The surface at issue was mostly a stretch of β-strands, edged by loops, where hydrophobic side chains lay among charged and polar ones. It belonged to the N-terminal of MaoC-like dehydratase domain-containing protein from Betaproteobacteria, and the binder covering it was a nanobody. Every structure here, and every gain, loss or tie, was computed rather than measured.

Here is the target: MRERDPARVDPVRMIECAYDVPTYLDYASVVSKDPQTLGLRKLESDNPFLYEYELATPIQVFGLETRRIAMASGALLAALDDVKPQTIAERLKIEEPIRDDAFKYMAMRVVHHTLEQVSGVKETINTVISLEVSTVITHPGKVLAGCSYRVNTF

And here is the starting nanobody: EVQLLESGGGEVQPGGSLRLSCAASGFKLKFYEMSWYRQAPGKQREWVSVIFPDGVIYYAESVKGRFTISRDNAKNTLYLQMSSLRAEDTAVYYCTSKLEFFEAEGENLDYWGQGTLVTVKP

In silico complex, binder last:
Amino acid sequence: MRERDPARVDPVRMIECAYDVPTYLDYASVVSKDPQTLGLRKLESDNPFLYEYELATPIQVFGLETRRIAMASGALLAALDDVKPQTIAERLKIEEPIRDDAFKYMAMRVVHHTLEQVSGVKETINTVISLEVSTVITHPGKVLAGCSYRVNTF
Amino acid sequence: EVQLLESGGGEVQPGGSLRLSCAASGFKLKFYEMSWYRQAPGKQREWVSVIFPDGVIYYAESVKGRFTISRDNAKNTLYLQMSSLRAEDTAVYYCTSKLEFFEAEGENLDYWGQGTLVTVKP
């Protein structure tokens, strides 16, 4: 319980894929409901799929400083300025992007996975935690990089 | 454009073997989680097997020891070698990938082939 306390979560470590899915979910719930309790100020966003926040104190992540983080579909991301997405992908040891053209960059690498059969339930639980790097047209000049925390059942 | 195309289905006698193929285009399958599912008439879709980018493989208990998942990264093709087939293996088999791509503009995309029918005669 104390290990999953959202107030004790380090957003840098979460962006770097250092937590598990339950810790991410608890943190994400507080960020969406009461971001100010975590030192986050919600920002206006032109993108309906990004929930953006400003940190009270800058963080260092992937060799860059930022005060901007975002949440998207199971992910916590840093918003990084003045860097090419290929530079971040190289730092993250991502061998090949999913998309790298004039309009969009998208790349990911699985860093952790588990698959387990839950006792008393016939479904298999698949957990996949991945580093990701992307760009979006609503945020020209910015790179979104961080970690996704995905769980699904078979 | 991402596409998954299954082939290799057909009719087989009990105890027989088939090899299913799934040709992927629009992405390199070696970097992603690749799975086989199947769906028998009137039943829910059932997971069969998965291979991860690092080469780790898992099987559903019902097929363990009889089915082998593999991939040929140079041909960008996923395989399912099925042996010791039983009537209960009769189903449409699907190749699938969650491409794990995380668009800030949308959800992760699940990609599925159209399926290939395997019929094990009674």

Numbering runs sequentially along each chain, not by an antibody scheme. Each round mutated the template, the best design up to that point.

## Round 1

We began with Ile57Thr/Glu105Asp. Ile57, in CDR2, had no lasting contact with the target. Glu105, in CDR3, lay against target Val136 and hydrogen-bonded to the backbone of Ile137. Given these mutations, the model expected improved binding, and the variant became the template.

Asp105 kept those contacts and added a salt bridge to target Lys104, while binder Glu107 paired with target Arg99. The shorter acid may have placed its charge better, but Thr57, though still out of contact, could have contributed.

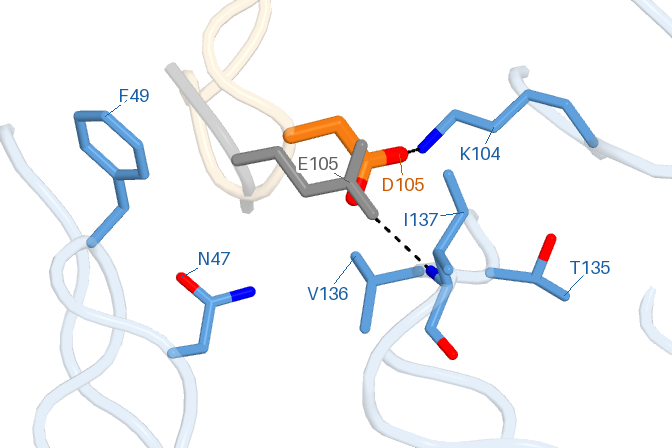
Glu105Asp, with the old side chain gray, the new one orange, and target residues including Lys104, Val136 and Ile137 blue. Dashes in these pictures mark polar contacts in a single prediction; some don't hold up in repeat predictions, and the text doesn't count them.

## Round 2

Next came Phe102Tyr in CDR3. The phenylalanine nestled among target Ala72, Leu77, Ser134 and Leu144, its backbone hydrogen-bonded to Glu132. The variant's predicted grip was scarcely tighter or looser, so the template stood.

Tyrosine reached target Leu50 and hydrogen-bonded to Ser134 but lost the Glu132 bond, plausibly an even trade.

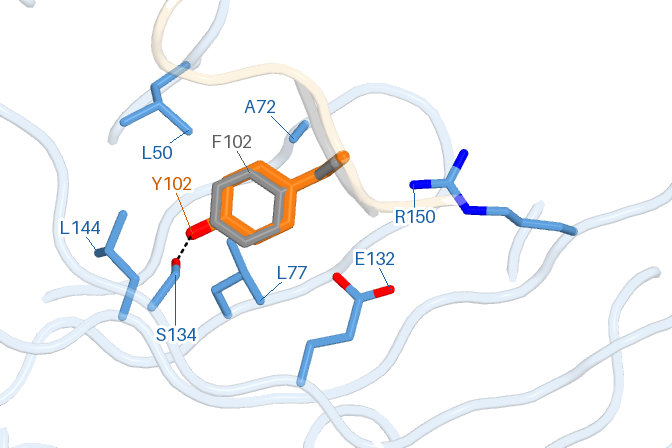
Phe102Tyr among target Leu50, Leu77, Ser134 and Leu144.

## Round 3

The binder was altered by Phe52Thr/Glu103Phe. Phe52, in CDR2, rested on target His113 and Val128; Glu103, in CDR3, grazed target Phe49. The computed grip was thereby greatly loosened, and the pair was dropped.

No reliable complex emerged. Removing the ring from His113 was one possible cause, but neither mutation was tested alone.

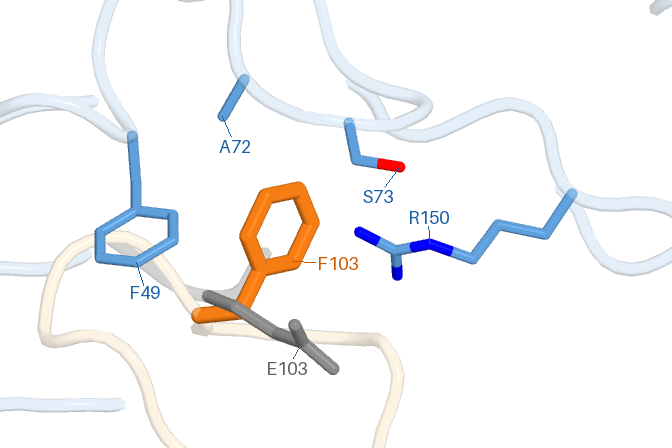
Glu103Phe near target Phe49, Ala72 and Arg150.

## Round 4

Asp105Trp replaced the acid that engaged target Lys104, Val136 and Ile137. The model expected diminished binding, so aspartate stayed.

Tryptophan retained only Val136. Its bulk apparently could not make up for the lost salt bridge and hydrogen bond.

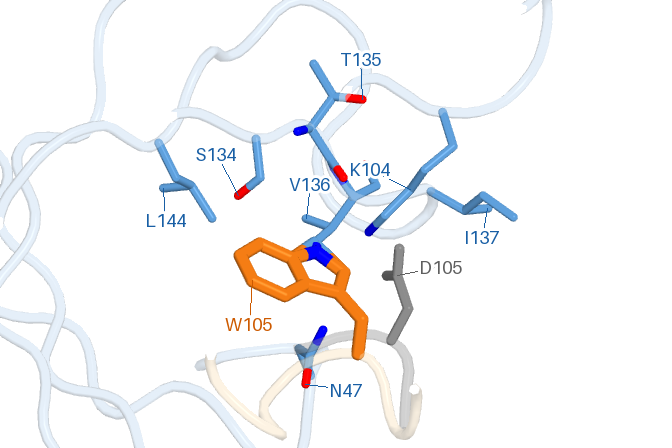
Asp105Trp beside target Lys104, Val136 and Ile137.

## Round 5

Asp54Pro/Tyr58Phe changed CDR2, where Asp54 hydrogen-bonded to target His113 and Tyr58 leaned on target His113 and Leu115. This variant's predicted grip was far looser, and it was set aside.

The model could not place it with confidence. Proline removed a hydrogen-bonding side chain and may have bent the loop, though the missing tyrosine hydroxyl could also have mattered.

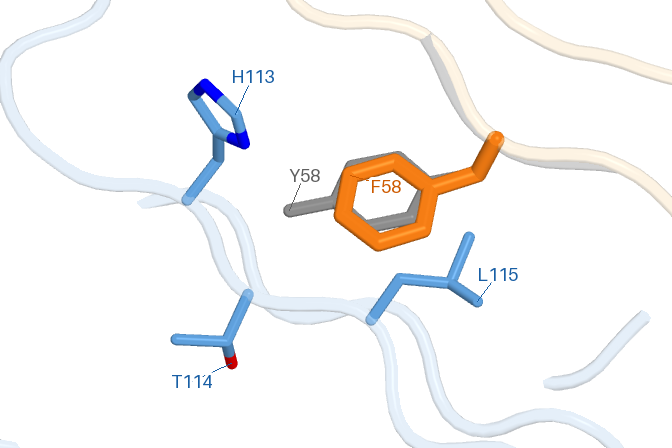
Tyr58Phe near target His113 and Leu115, with the variant laid onto the earlier pose.

## Round 6

Phe52Asp/Phe102Arg exchanged the ring on target His113 and Val128, and the ring beside target Leu77 and Leu144. The modelled grip loosened sharply, and both phenylalanines stayed.

The binding geometry was uncertain. Burying a charge costs it favorable contact with water, which might have hurt at either site.

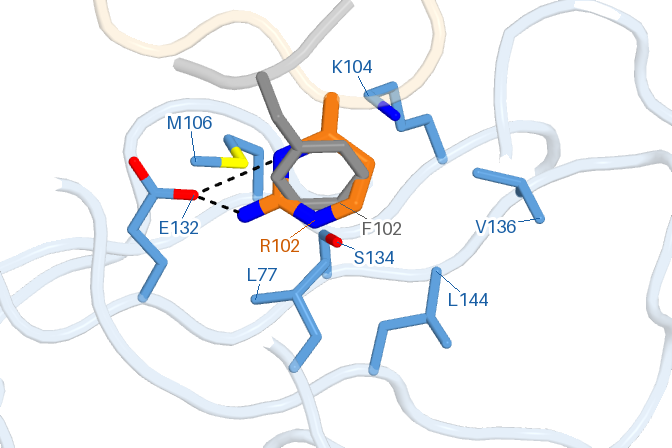
Phe102Arg among target Leu77, Glu132 and Leu144.

## Round 7

Then came Phe101Arg. This CDR3 phenylalanine touched target Met106, Ala107, Met108, Glu132 and Ser134, and its backbone hydrogen-bonded to Arg150. Given arginine, the model expected much weaker binding, and the template was kept.

No dependable pose was found. The methionine-lined patch probably suited a charge poorly, even with Glu132 nearby.

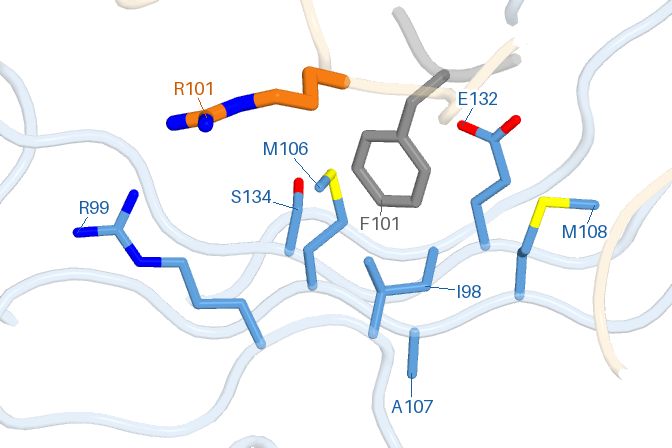
Phe101Arg beside target Met106, Met108 and Glu132.

## Round 8

Phe101Lys put lysine in place of the same ring on target Met106 and Met108. The variant's computed grip was far looser than the template's, and it was discarded.

Its placement was again unresolved. Lysine's flexible chain evidently offered no rescue, suggesting that positive charge was the shared problem.

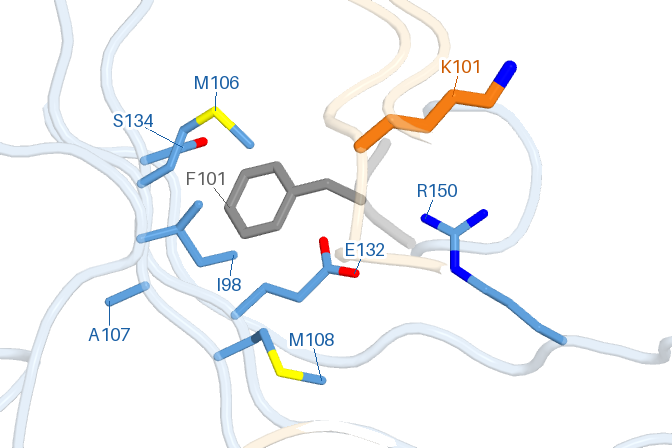
Phe101Lys near target Ile98, Met106 and Met108.

## Round 9

The binder next received Phe52Glu/Gly106Leu. Phe52 covered target His113 and Val128, while Gly106, in CDR3, just brushed target Phe49. The predicted grip slackened severely, and neither mutation was retained.

There was no trustworthy structure to inspect. Each pair that replaced Phe52 with a polar residue had fared badly, which pointed to the ring, although losing glycine's flexibility could also have strained CDR3.

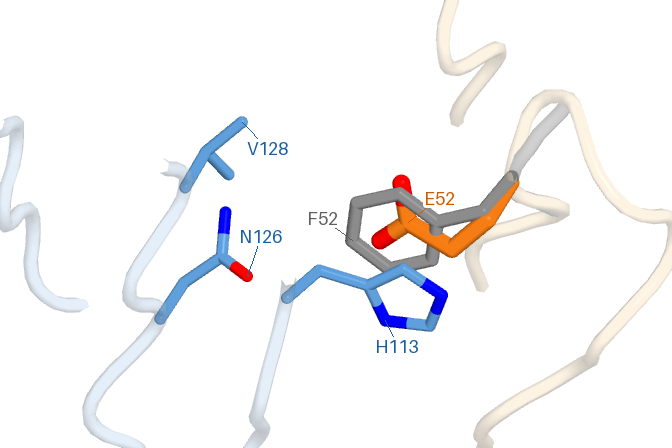
Phe52Glu near target His113, Asn126 and Val128, with the variant laid onto the earlier pose.

## Round 10

Ala104His enlarged a CDR3 residue that touched target Leu50 and Val136 and hydrogen-bonded through its backbone to Asn47. The model expected essentially unaltered binding, so alanine remained.

Histidine preserved those contacts and added a hydrogen bond to target Ser134, which perhaps only repaid the cost of displacing water.

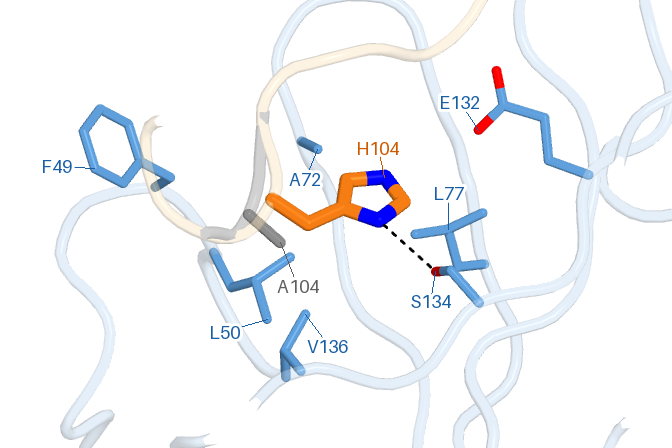
Ala104His beside target Leu50, Ser134 and Val136.

## Round 11

Asp54Glu/Ala104Glu lengthened the acid on target His113 and replaced the alanine on target Leu50 and Val136. The variant's modelled grip was about as tight as before, leaving the template unchanged.

Glu54 still bonded to His113. Glu104 reached target Leu144 and bonded to Ser134, but approached the like charge of Glu132. The pose also shifted, pairing binder Lys30 with target Glu96. Gains and penalties may have cancelled.

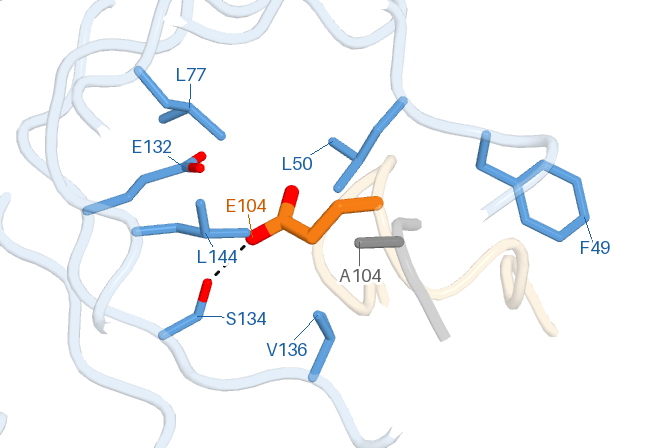
Ala104Glu among target Glu132, Ser134 and Leu144.

## Round 12

CDR3 was altered by Asn108Pro, at a residue without persistent target contact. The predicted grip loosened, and asparagine was kept.

Proline made no steady contact either, but the salt bridge from neighboring binder Glu107 to target Arg99 disappeared. A stiffer backbone may have pulled that acid out of position.

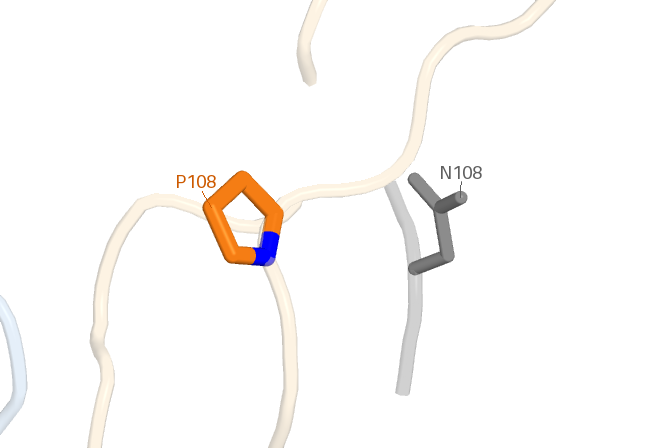
Asn108Pro, with the old binder laid onto the new pose and no target residue close enough to draw.

## Round 13

Phe101Pro took us back to the ring lying across target Met106, Ala107 and Met108. Given proline, the model expected roughly the same binding, and the template stood.

Proline touched only target Met108 and Glu132, while binder Lys98 came to rest against target Arg150. Set beside arginine and lysine, this suggested that staying nonpolar mattered more here than being aromatic.

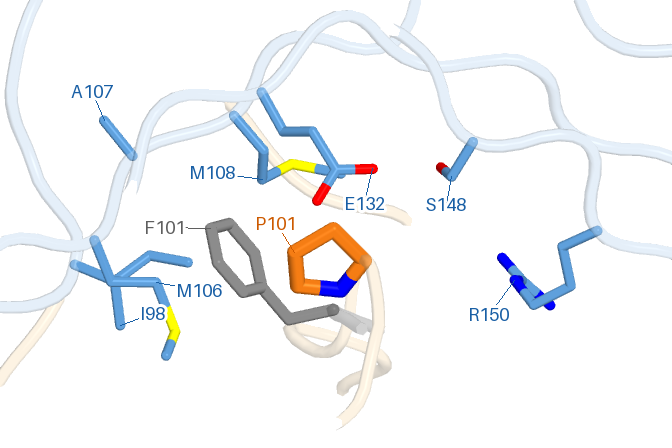
Phe101Pro near target Met108, Glu132 and Arg150.

## Round 14

Pro53Val replaced a CDR2 proline that sat against target Val110. The variant's predicted grip was far tighter, and it became the template.

Valine itself made no stable target contact, so local packing did not explain this. In CDR1, Lys30 gained a salt bridge to target Glu96, and Phe31 left target Glu95 for Pro97 and Ile98, while binder Lys28 and Tyr32 lost some packing. Releasing proline's constraint perhaps let the adjacent loops settle better.

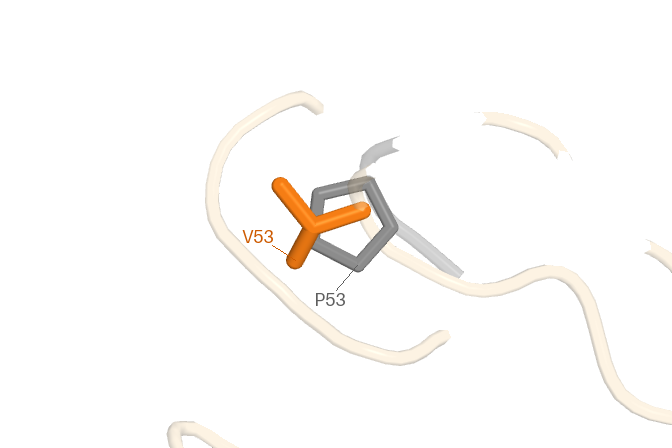
Pro53Val, with the old binder laid onto the new pose and no target residue near enough to show.

## Round 15

The binder was altered by Leu109Tyr, at a CDR3 leucine that only skimmed target Met106. Its computed grip was thereby tightened, and the mutation was carried forward.

Tyrosine pressed against Met106 and hydrogen-bonded to target Arg99. A ring with a polar tip probably suited this border between greasy and charged surface.

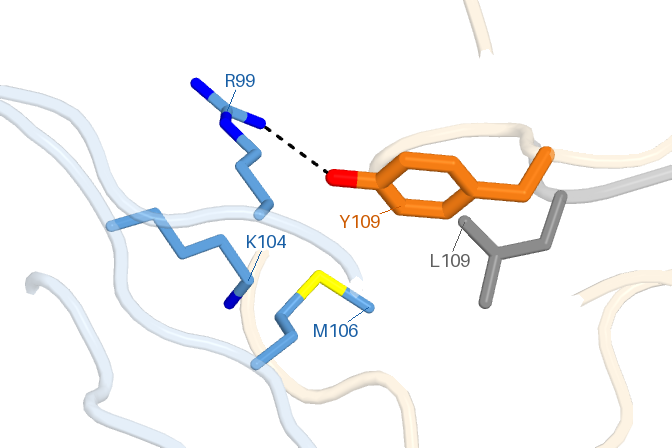
Leu109Tyr beside target Arg99, Lys104 and Met106.

## The design and its interface

The best design overall carried Pro53Val/Ile57Thr/Glu105Asp/Leu109Tyr. It was predicted to bind far better than the start, through a confidently modelled interface.

Here is its sequence: EVQLLESGGGEVQPGGSLRLSCAASGFKLKFYEMSWYRQAPGKQREWVSVIFVDGVTYYAESVKGRFTISRDNAKNTLYLQMSSLRAEDTAVYYCTSKLEFFEADGENYDYWGQGTLVTVKP

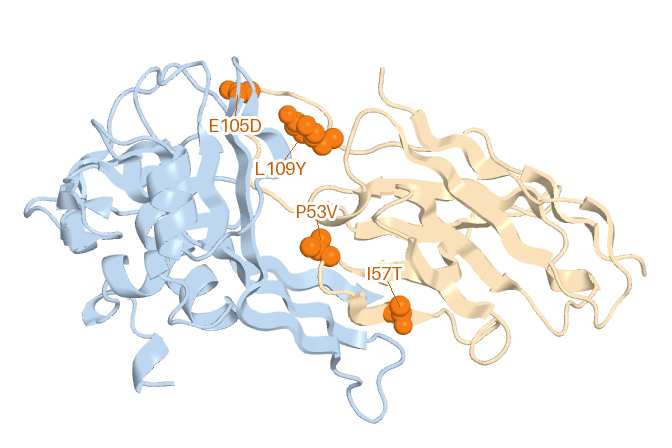
The whole final complex, target pale blue and binder pale orange, with side chains that differ from the start as orange spheres.

So what did this target want? In CDR3, the predictions favored a nonpolar residue at 101 against the target's methionines and an aromatic at 102 among its leucines. Around these, they favored acids at 105 and 107, facing target Lys104 and Arg99, and tyrosine at 109. Position 104 tolerated larger residues without benefit.

In CDR2, the favored arrangement had rings at 52 and 58 around target Leu115, an acid at 54 on target His113, and valine rather than proline at 53. CDR1 supplied lysines for target Glu96, with Phe31 packed alongside.

The predictions argued against positive charge at 101, tryptophan at 105 and proline at 108. Polar residues at 52, proline at 54 and arginine at 102 also looked risky, though each was seen only with another mutation.